The target is a DUF4189 domain-containing protein from Alphaproteobacteria.

Target sequence: MTLLVLLASLYVAPNAWAVGAIAIDDQMGDDEPAYGVAVGEDNKRSAKKAALRYCRQNGGSNCRFIVWFETCGAVAVSKDYYGYGYGRTKAKATADALNMCDSNECNIVSAECE

Starting minibinder sequence: DIDEAFDERFGPYLSDEDRPRVERIARYFVGEARAGELTLEELREAADVAGLGPRFENPELLEAFIEFIFSQ

Modelled complex:
Amino acid sequence: MTLLVLLASLYVAPNAWAVGAIAIDDQMGDDEPAYGVAVGEDNKRSAKKAALRYCRQNGGSNCRFIVWFETCGAVAVSKDYYGYGYGRTKAKATADALNMCDSNECNIVSAECE
Amino acid sequence: DIDEAFDERFGPYLSDEDRPRVERIARYFVGEARAGELTLEELREAADVAGLGPRFENPELLEAFIEFIFSQ
């Protein structure tokens, strides 16, 4: 009993080195940009691969890696524009994404935190 | 409604370039605040770090923006 409780407590703080990544395809023609946001990956290579895979799964055929992030990442899109952001909080990441996305039609499509 | 209230209160203090960007950020944060997904501390940090502070001339106007978000 006591040992199981202590082991459960040790699992409360997951990997502090979790890595996130963002990928984008802004060559979608008449379609909205495709995107991929990965979190919880063990290293930079895994995060980049996951973000690119998610971007392809969202319809991107020309996905490219944008950035790694440590805590929170976000993407905003509209028909012709995109923005991305990252930071210590979701609010920072999403504010940066919307600030970059240059249209009144921009909406947050992904906001992920470790 | 949110857009009209925002423009009336803050429009005179923002450039034509900045106004639409800050307005859509405000719309998003109003939605997050209504959903219980945004705290006052998180918004204050985001507004400061995301460069919203330079778009507002003084800290009192930035505080008014924060209060506006949670009042809608």

All structures and binding outcomes described here come from computation, and none has been measured.

## Mutant 1: E42R and A50S

Predicted binding with E42R and A50S worsens sharply. In binder helix 3, Glu42 only grazes target Ala91, and Ala50 lies lightly against target Ala95 and Asp96. The mutant cannot be placed reliably on the target, and the effect of the charge reversal cannot be separated from that of the added hydroxyl. The starting design remains the parent sequence.

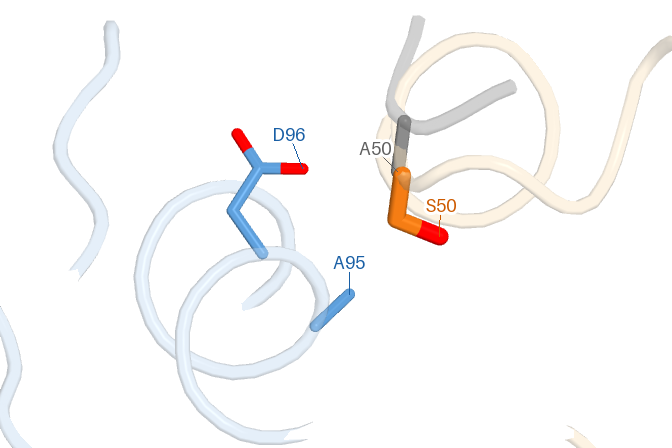
A50S overlaid on the parent's pose, with the old side chain in gray, the new one in orange, and target Ala95 and Asp96 in blue. Throughout, dashed lines are the polar contacts of just the one model drawn; the text counts only contacts that most of the models share.

## Mutant 2: E45P and R55L

E45P with R55L is predicted to leave the binder on par with the parent sequence, and neither is kept. The mutated positions lose a salt bridge to target Arg88 and a hydrogen bond to target Asn99, respectively. Binder Arg21 and Arg24 also give up polar contacts. The contacts do not explain why so much loss is tolerated.

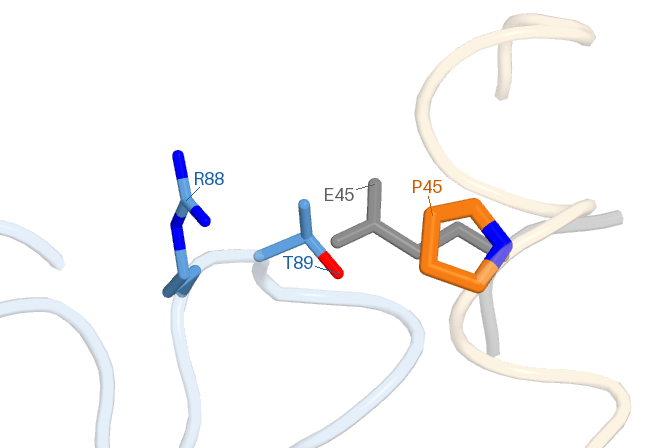
E45P beside target Arg88 and Thr89.

## Mutant 3: R27T

Relative to the parent sequence, R27T does not appreciably alter the modelled association and is set aside. Arg27, in binder helix 2, just brushes target Asn104, and threonine finds no lasting partner. Binder Arg24 shifts its packing from target Ser103 to Cys106. Position 27 appears peripheral.

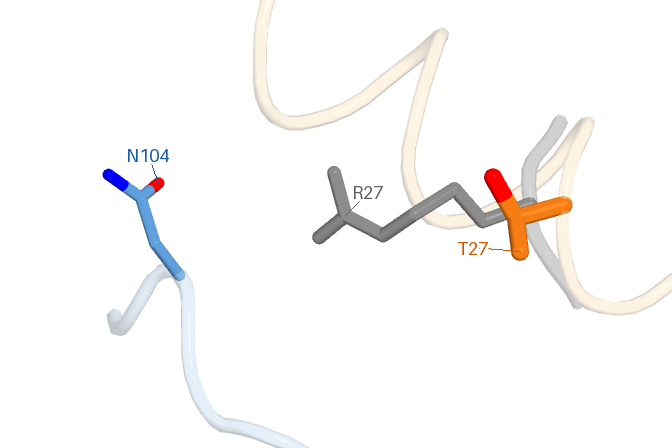
R27T with target Asn104.

## Mutant 4: E45G

With E45G installed, the design is expected to be an inferior binder, and the mutation is dropped. Binder Glu45 pairs with target Arg88 in the parent, while the mutant has no dependable bound structure. Since the proline mutant loses that bridge without evident cost, glycine's flexibility within helix 3 may be the likelier problem.

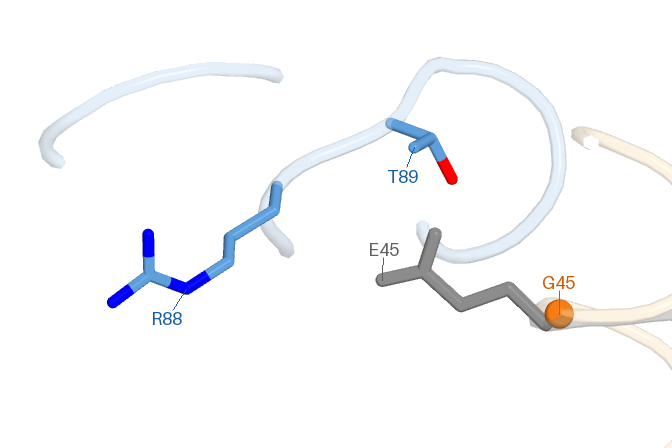
E45G near target Arg88 and Thr89.

## Mutant 5: R24I and V49A

Engineered into the parent sequence, R24I and V49A tighten predicted binding, and both are carried forward. Arg24 in binder helix 2 hydrogen-bonds to the backbone of target Leu98, Cys101 and Ser103, whereas isoleucine simply rests against target Asn104. In helix 3, Ala49 keeps valine's contact with target Lys92.

Binder Glu42 now meets target Thr89, and the backbone of binder Ala50 hydrogen-bonds to target Asn99. Helix 3 may be settling closer, though this pair alone cannot assign the credit.

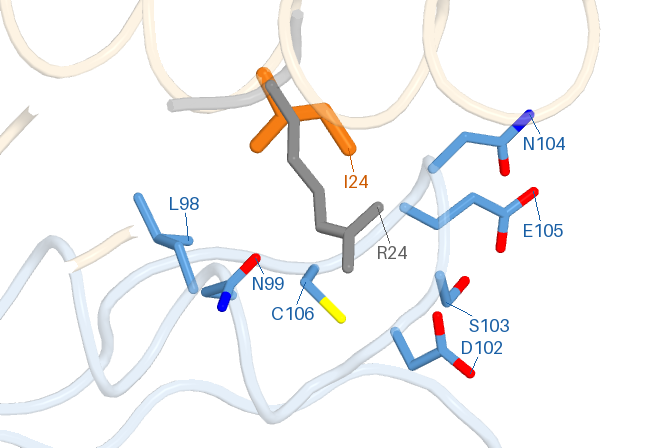
R24I among target Leu98, Asn99 and the stretch from Asp102 to Cys106.

## Mutant 6: E32Q

Computed binding with E32Q improves, and the mutation joins the parent sequence. Glu32 in binder helix 2 forms a salt bridge with target Lys90; glutamine instead lies against target Ala91 and hydrogen-bonds to Thr94. A neutral amide, able to both donate and accept hydrogen bonds, plausibly suits this uncharged patch. Binder Tyr28 also trades packing on target Thr94 for a hydrogen bond to the backbone of Ile108.

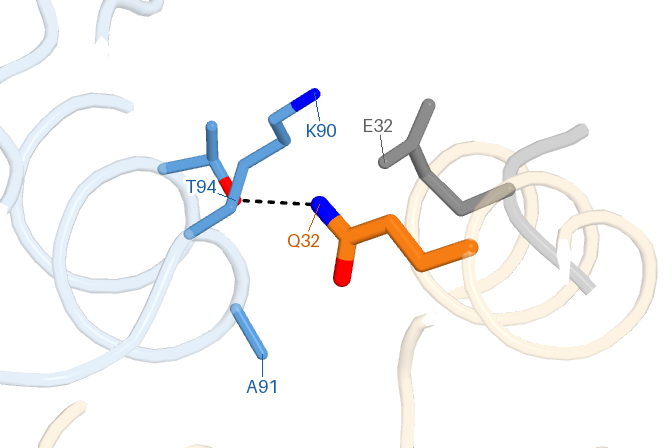
E32Q with target Lys90, Ala91 and Thr94.

## Mutant 7: I24R

The reversion I24R is predicted to make the binder far inferior to the parent sequence, so Ile24 stays. Isoleucine contacts target Leu98 and Asn104. Arginine recovers its hydrogen bonds to the target backbone, but binder Pro20 leaves target Asn104 and binder Ile25 moves from target Leu98 to Asn99. This isolates position 24 and suggests that compact nonpolar packing is worth more here than hydrogen bonds from a charged group that must shed water.

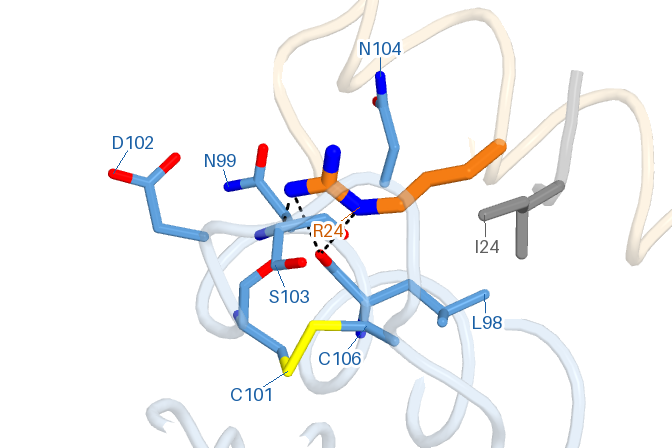
I24R facing target Leu98, Cys101, Ser103 and Asn104.

## Mutant 8: E45L

Relative to the parent sequence, E45L greatly weakens the predicted association and is rejected. Binder Glu45 now only skims target Lys92, and the mutant yields no trustworthy placement, so direct contacts do not account for the drop. Glutamate may complement the nearby positive charge, although the tolerated proline mutant shows that it is not always required.

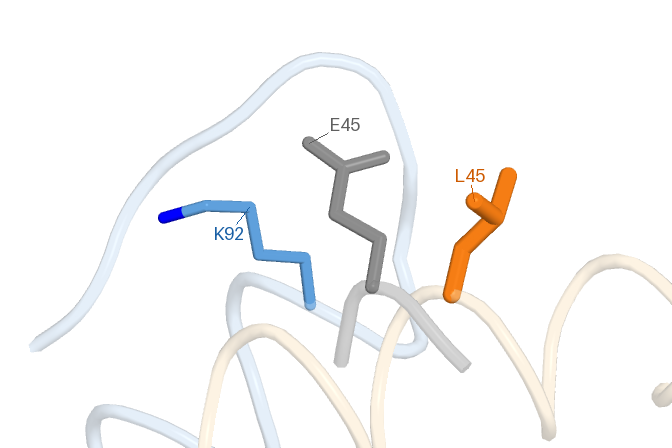
E45L next to target Lys92.

## Mutant 9: I25E

With I25E installed, the design is expected to bind much more poorly, and Ile25 is retained. This residue of binder helix 2 sits against target Leu98. No convincing complex emerges for the mutant, but pressing a carboxylate against a leucine would probably be costly.

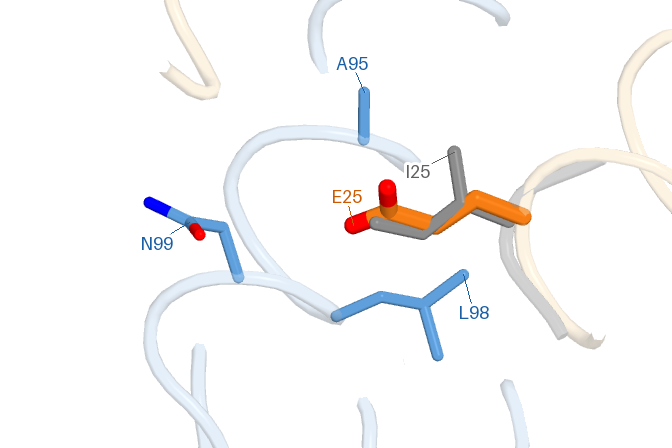
I25E superimposed on the parent's pose, with target Ala95, Leu98 and Asn99.

## Mutant 10: R55V

Introduced into the parent sequence, R55V severely loosens modelled binding and is discarded. Arg55 reaches from a binder loop to hydrogen-bond with target Asn99, and the mutant's binding mode is unresolved. Valine's side chain cannot make that bond, but neither can the leucine tolerated alongside E45P. Valine's branching near the backbone may strain the loop, or the bond may matter more in this parent.

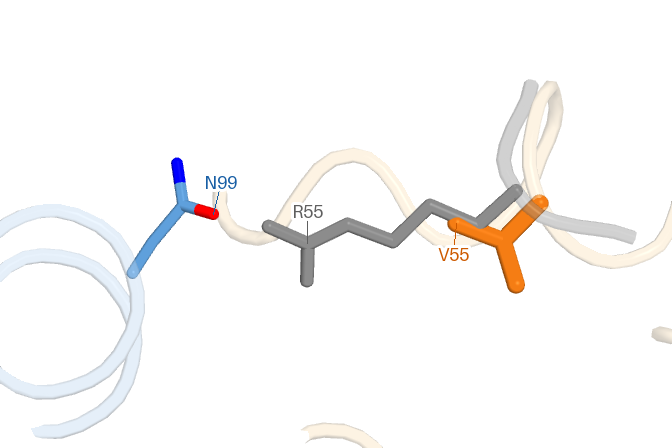
R55V with target Asn99.

## Mutant 11: I24L

Predicted binding with I24L holds, and the parent sequence is unchanged. Leucine keeps the contact with target Leu98 but not Asn104. Binder Arg21 gains a hydrogen bond to the backbone of target Leu98, and binder Tyr28 gains one to target Asn107. Position 24 seems to accept either aliphatic shape.

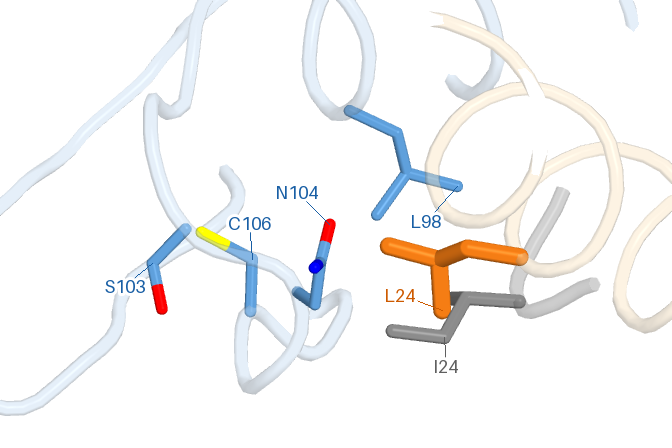
I24L beside target Leu98, Ser103, Asn104 and Cys106.

## Mutant 12: E37Q

E37Q makes the binder far inferior to the parent sequence in the prediction and is not adopted. Glu37, in a binder loop, forms a salt bridge with target Lys90, which glutamine hardly touches. Binder Gln32 also loses its hold on target Ala91 and Thr94. Because the side chain's size is nearly unchanged, the negative charge probably anchors this end of the interface.

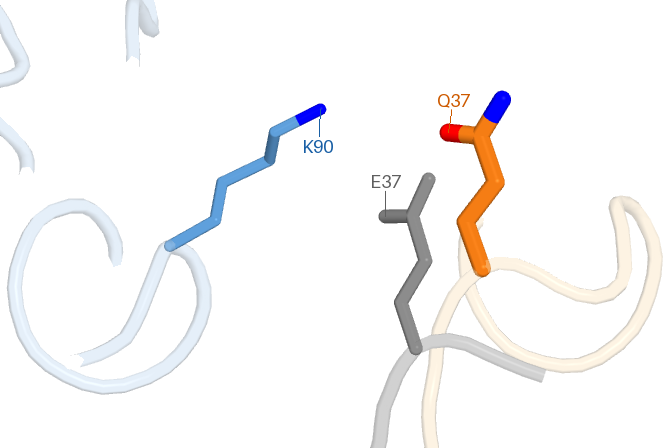
E37Q opposite target Lys90.

## Mutant 13: Y28S

Relative to the parent sequence, Y28S strengthens the computed association and is carried forward. Tyr28 in binder helix 2 lies against target Leu98 and Ile108 and hydrogen-bonds to the latter's backbone, while serine makes only glancing contact. Binder Gln32 exchanges packing on target Ala91 for a hydrogen bond to its backbone. Removing the ring may let the helix seat better, but the contacts explain the gain only partly.

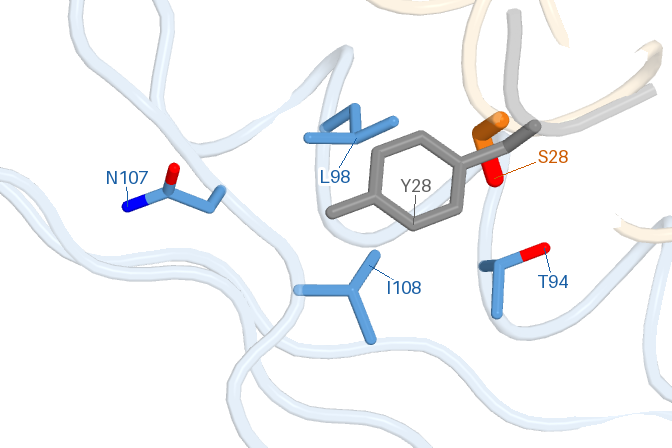
Y28S with target Thr94, Leu98, Asn107 and Ile108.

## Mutant 14: R21Y

With R21Y installed, the design is predicted to be a much weaker binder, and the mutation is dropped. Arg21 in binder helix 2 touches target Asp102 and forms a salt bridge with it. Tyrosine replaces the bridge with hydrogen bonds and packing involving target Asn99 and Asp102. These look favorable and leave the loss unexplained, though a rigid ring may fit poorly against this loop.

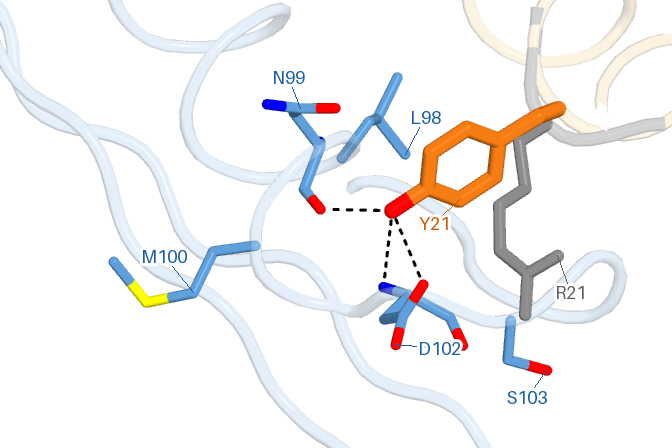
R21Y near target Leu98, Asn99, Met100, Asp102 and Ser103.

## Mutant 15: E37P and A49Y

Built into the parent sequence, E37P and A49Y drastically loosen predicted binding, and neither is kept. In the parent, binder Glu37 pairs with target Lys90 and binder Ala49 abuts target Lys92; the mutant has no reliable docked arrangement. Losing the charge could suffice, given E37Q. Tyrosine may also crowd the target helix, but its effect is not isolated.

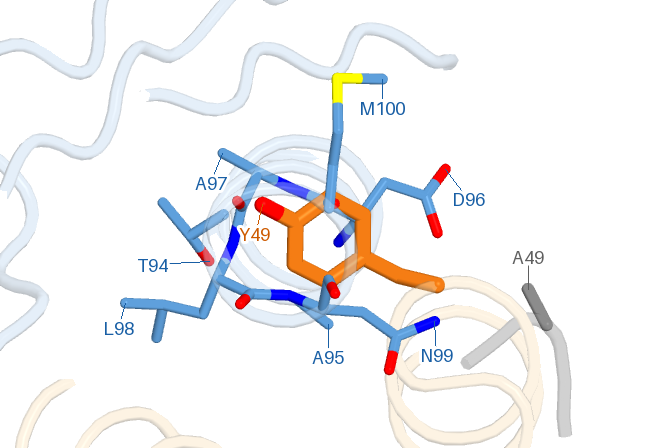
A49Y laid onto the parent's pose, with target Thr94 through Met100.

## Mutant 16: I24R and I25H

Modelled binding with I24R and I25H worsens greatly, so both isoleucines stay. Together they cover target Leu98, Asn99 and Asn104. Arginine leaves Leu98 and hydrogen-bonds to the backbone of target Ser103, while histidine meets target Ala95 and Leu98 and hydrogen-bonds to Asn99. Farther away, binder Phe29 loses target Ala91 and Ala95, and binder Ala46 loses target Lys92. I24R is damaging alone, so histidine's share is unclear from this pair.

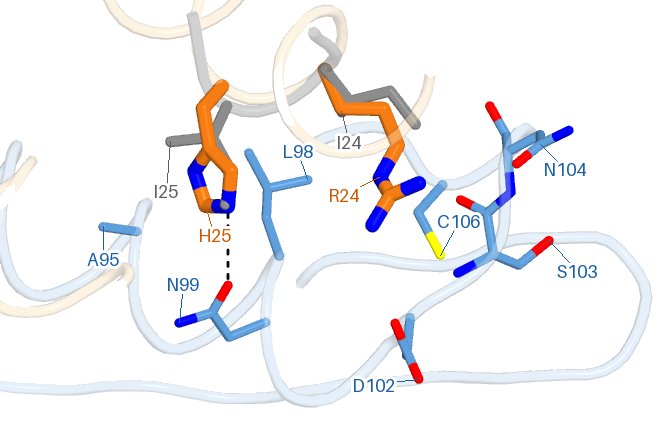
I24R and I25H with target Ala95, Leu98, Asn99, Ser103 and Asn104.

## Mutant 17: R21V

R21V is expected to make the binder superior to the parent sequence and is adopted. Valine stays against target Asp102 without arginine's salt bridge, and no other contact changes. Taken with R21Y, this suggests that binder position 21 benefits more from a compact side chain than from polar bonds.

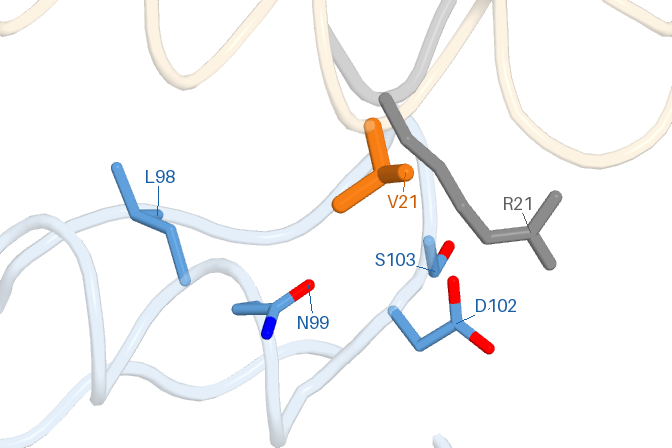
R21V beside target Leu98, Asn99, Asp102 and Ser103.

## Mutant 18: I25H

Relative to the parent sequence, I25H sharply weakens the predicted association and is rejected. Isoleucine contacts target Leu98 and Asn99, whereas histidine contacts Ala95 and Leu98. Binder Val21, Phe29 and Ala46 lose target Asp102, Ala91 and Lys92, respectively. The polar ring seems to disturb the seating of both helices, and like I25E it points to a need for an aliphatic residue here.

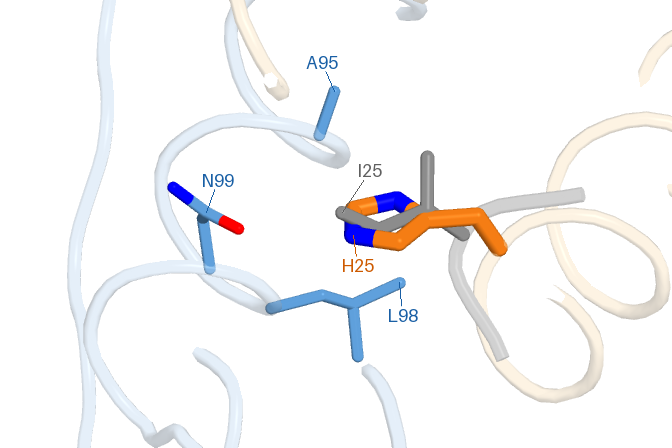
I25H against target Ala95, Leu98 and Asn99.

## What the predictions favor

The best design carries R21V, R24I, Y28S, E32Q and V49A. It is predicted to bind far better than the starting design, with a confidently modelled interface.

Final sequence: DIDEAFDERFGPYLSDEDRPVVEIIARSFVGQARAGELTLEELREAADAAGLGPRFENPELLEAFIEFIFSQ

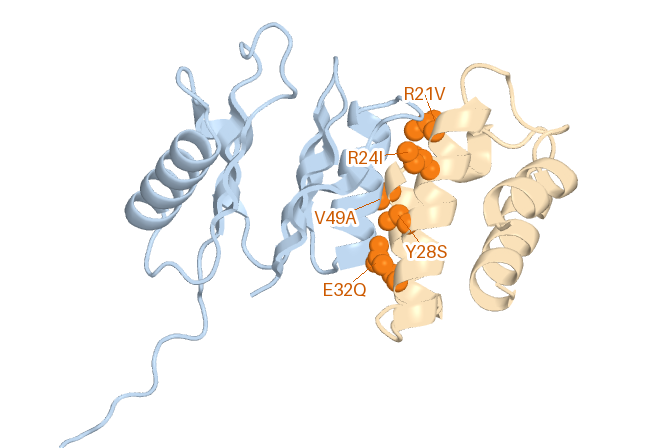
The final complex, with the target in pale blue, the binder in pale orange and the side chains changed from the start as orange spheres.

Around target Leu98, Asn99 and the loop from Asp102 to Asn104, the predictions favor aliphatic side chains on binder helix 2: valine at 21, isoleucine or leucine at 24, and isoleucine at 25. Serine is preferred to tyrosine at 28. Toward the other end of the target helix they favor specific polar partners, with neutral binder Gln32 bonding to target Ala91 and Thr94, and acidic binder Glu37 pairing with target Lys90.

Binder Phe29, Ala46 and Ala49 cover target Ala91, Lys92 and Ala95, while binder Arg55 and the Ala50 backbone hydrogen-bond to target Asn99. Of these, only Arg55 is tested alone, so the rest are reasonable defaults.

In the binder, the predictions argue against tyrosine at 21, arginine at 24, glutamate or histidine at 25, loss of the charge at 37, glycine or leucine at 45, and valine at 55. Along the target's Leu98 to Asn104 stretch, they generally favor close nonpolar fit over extra hydrogen bonds from large side chains.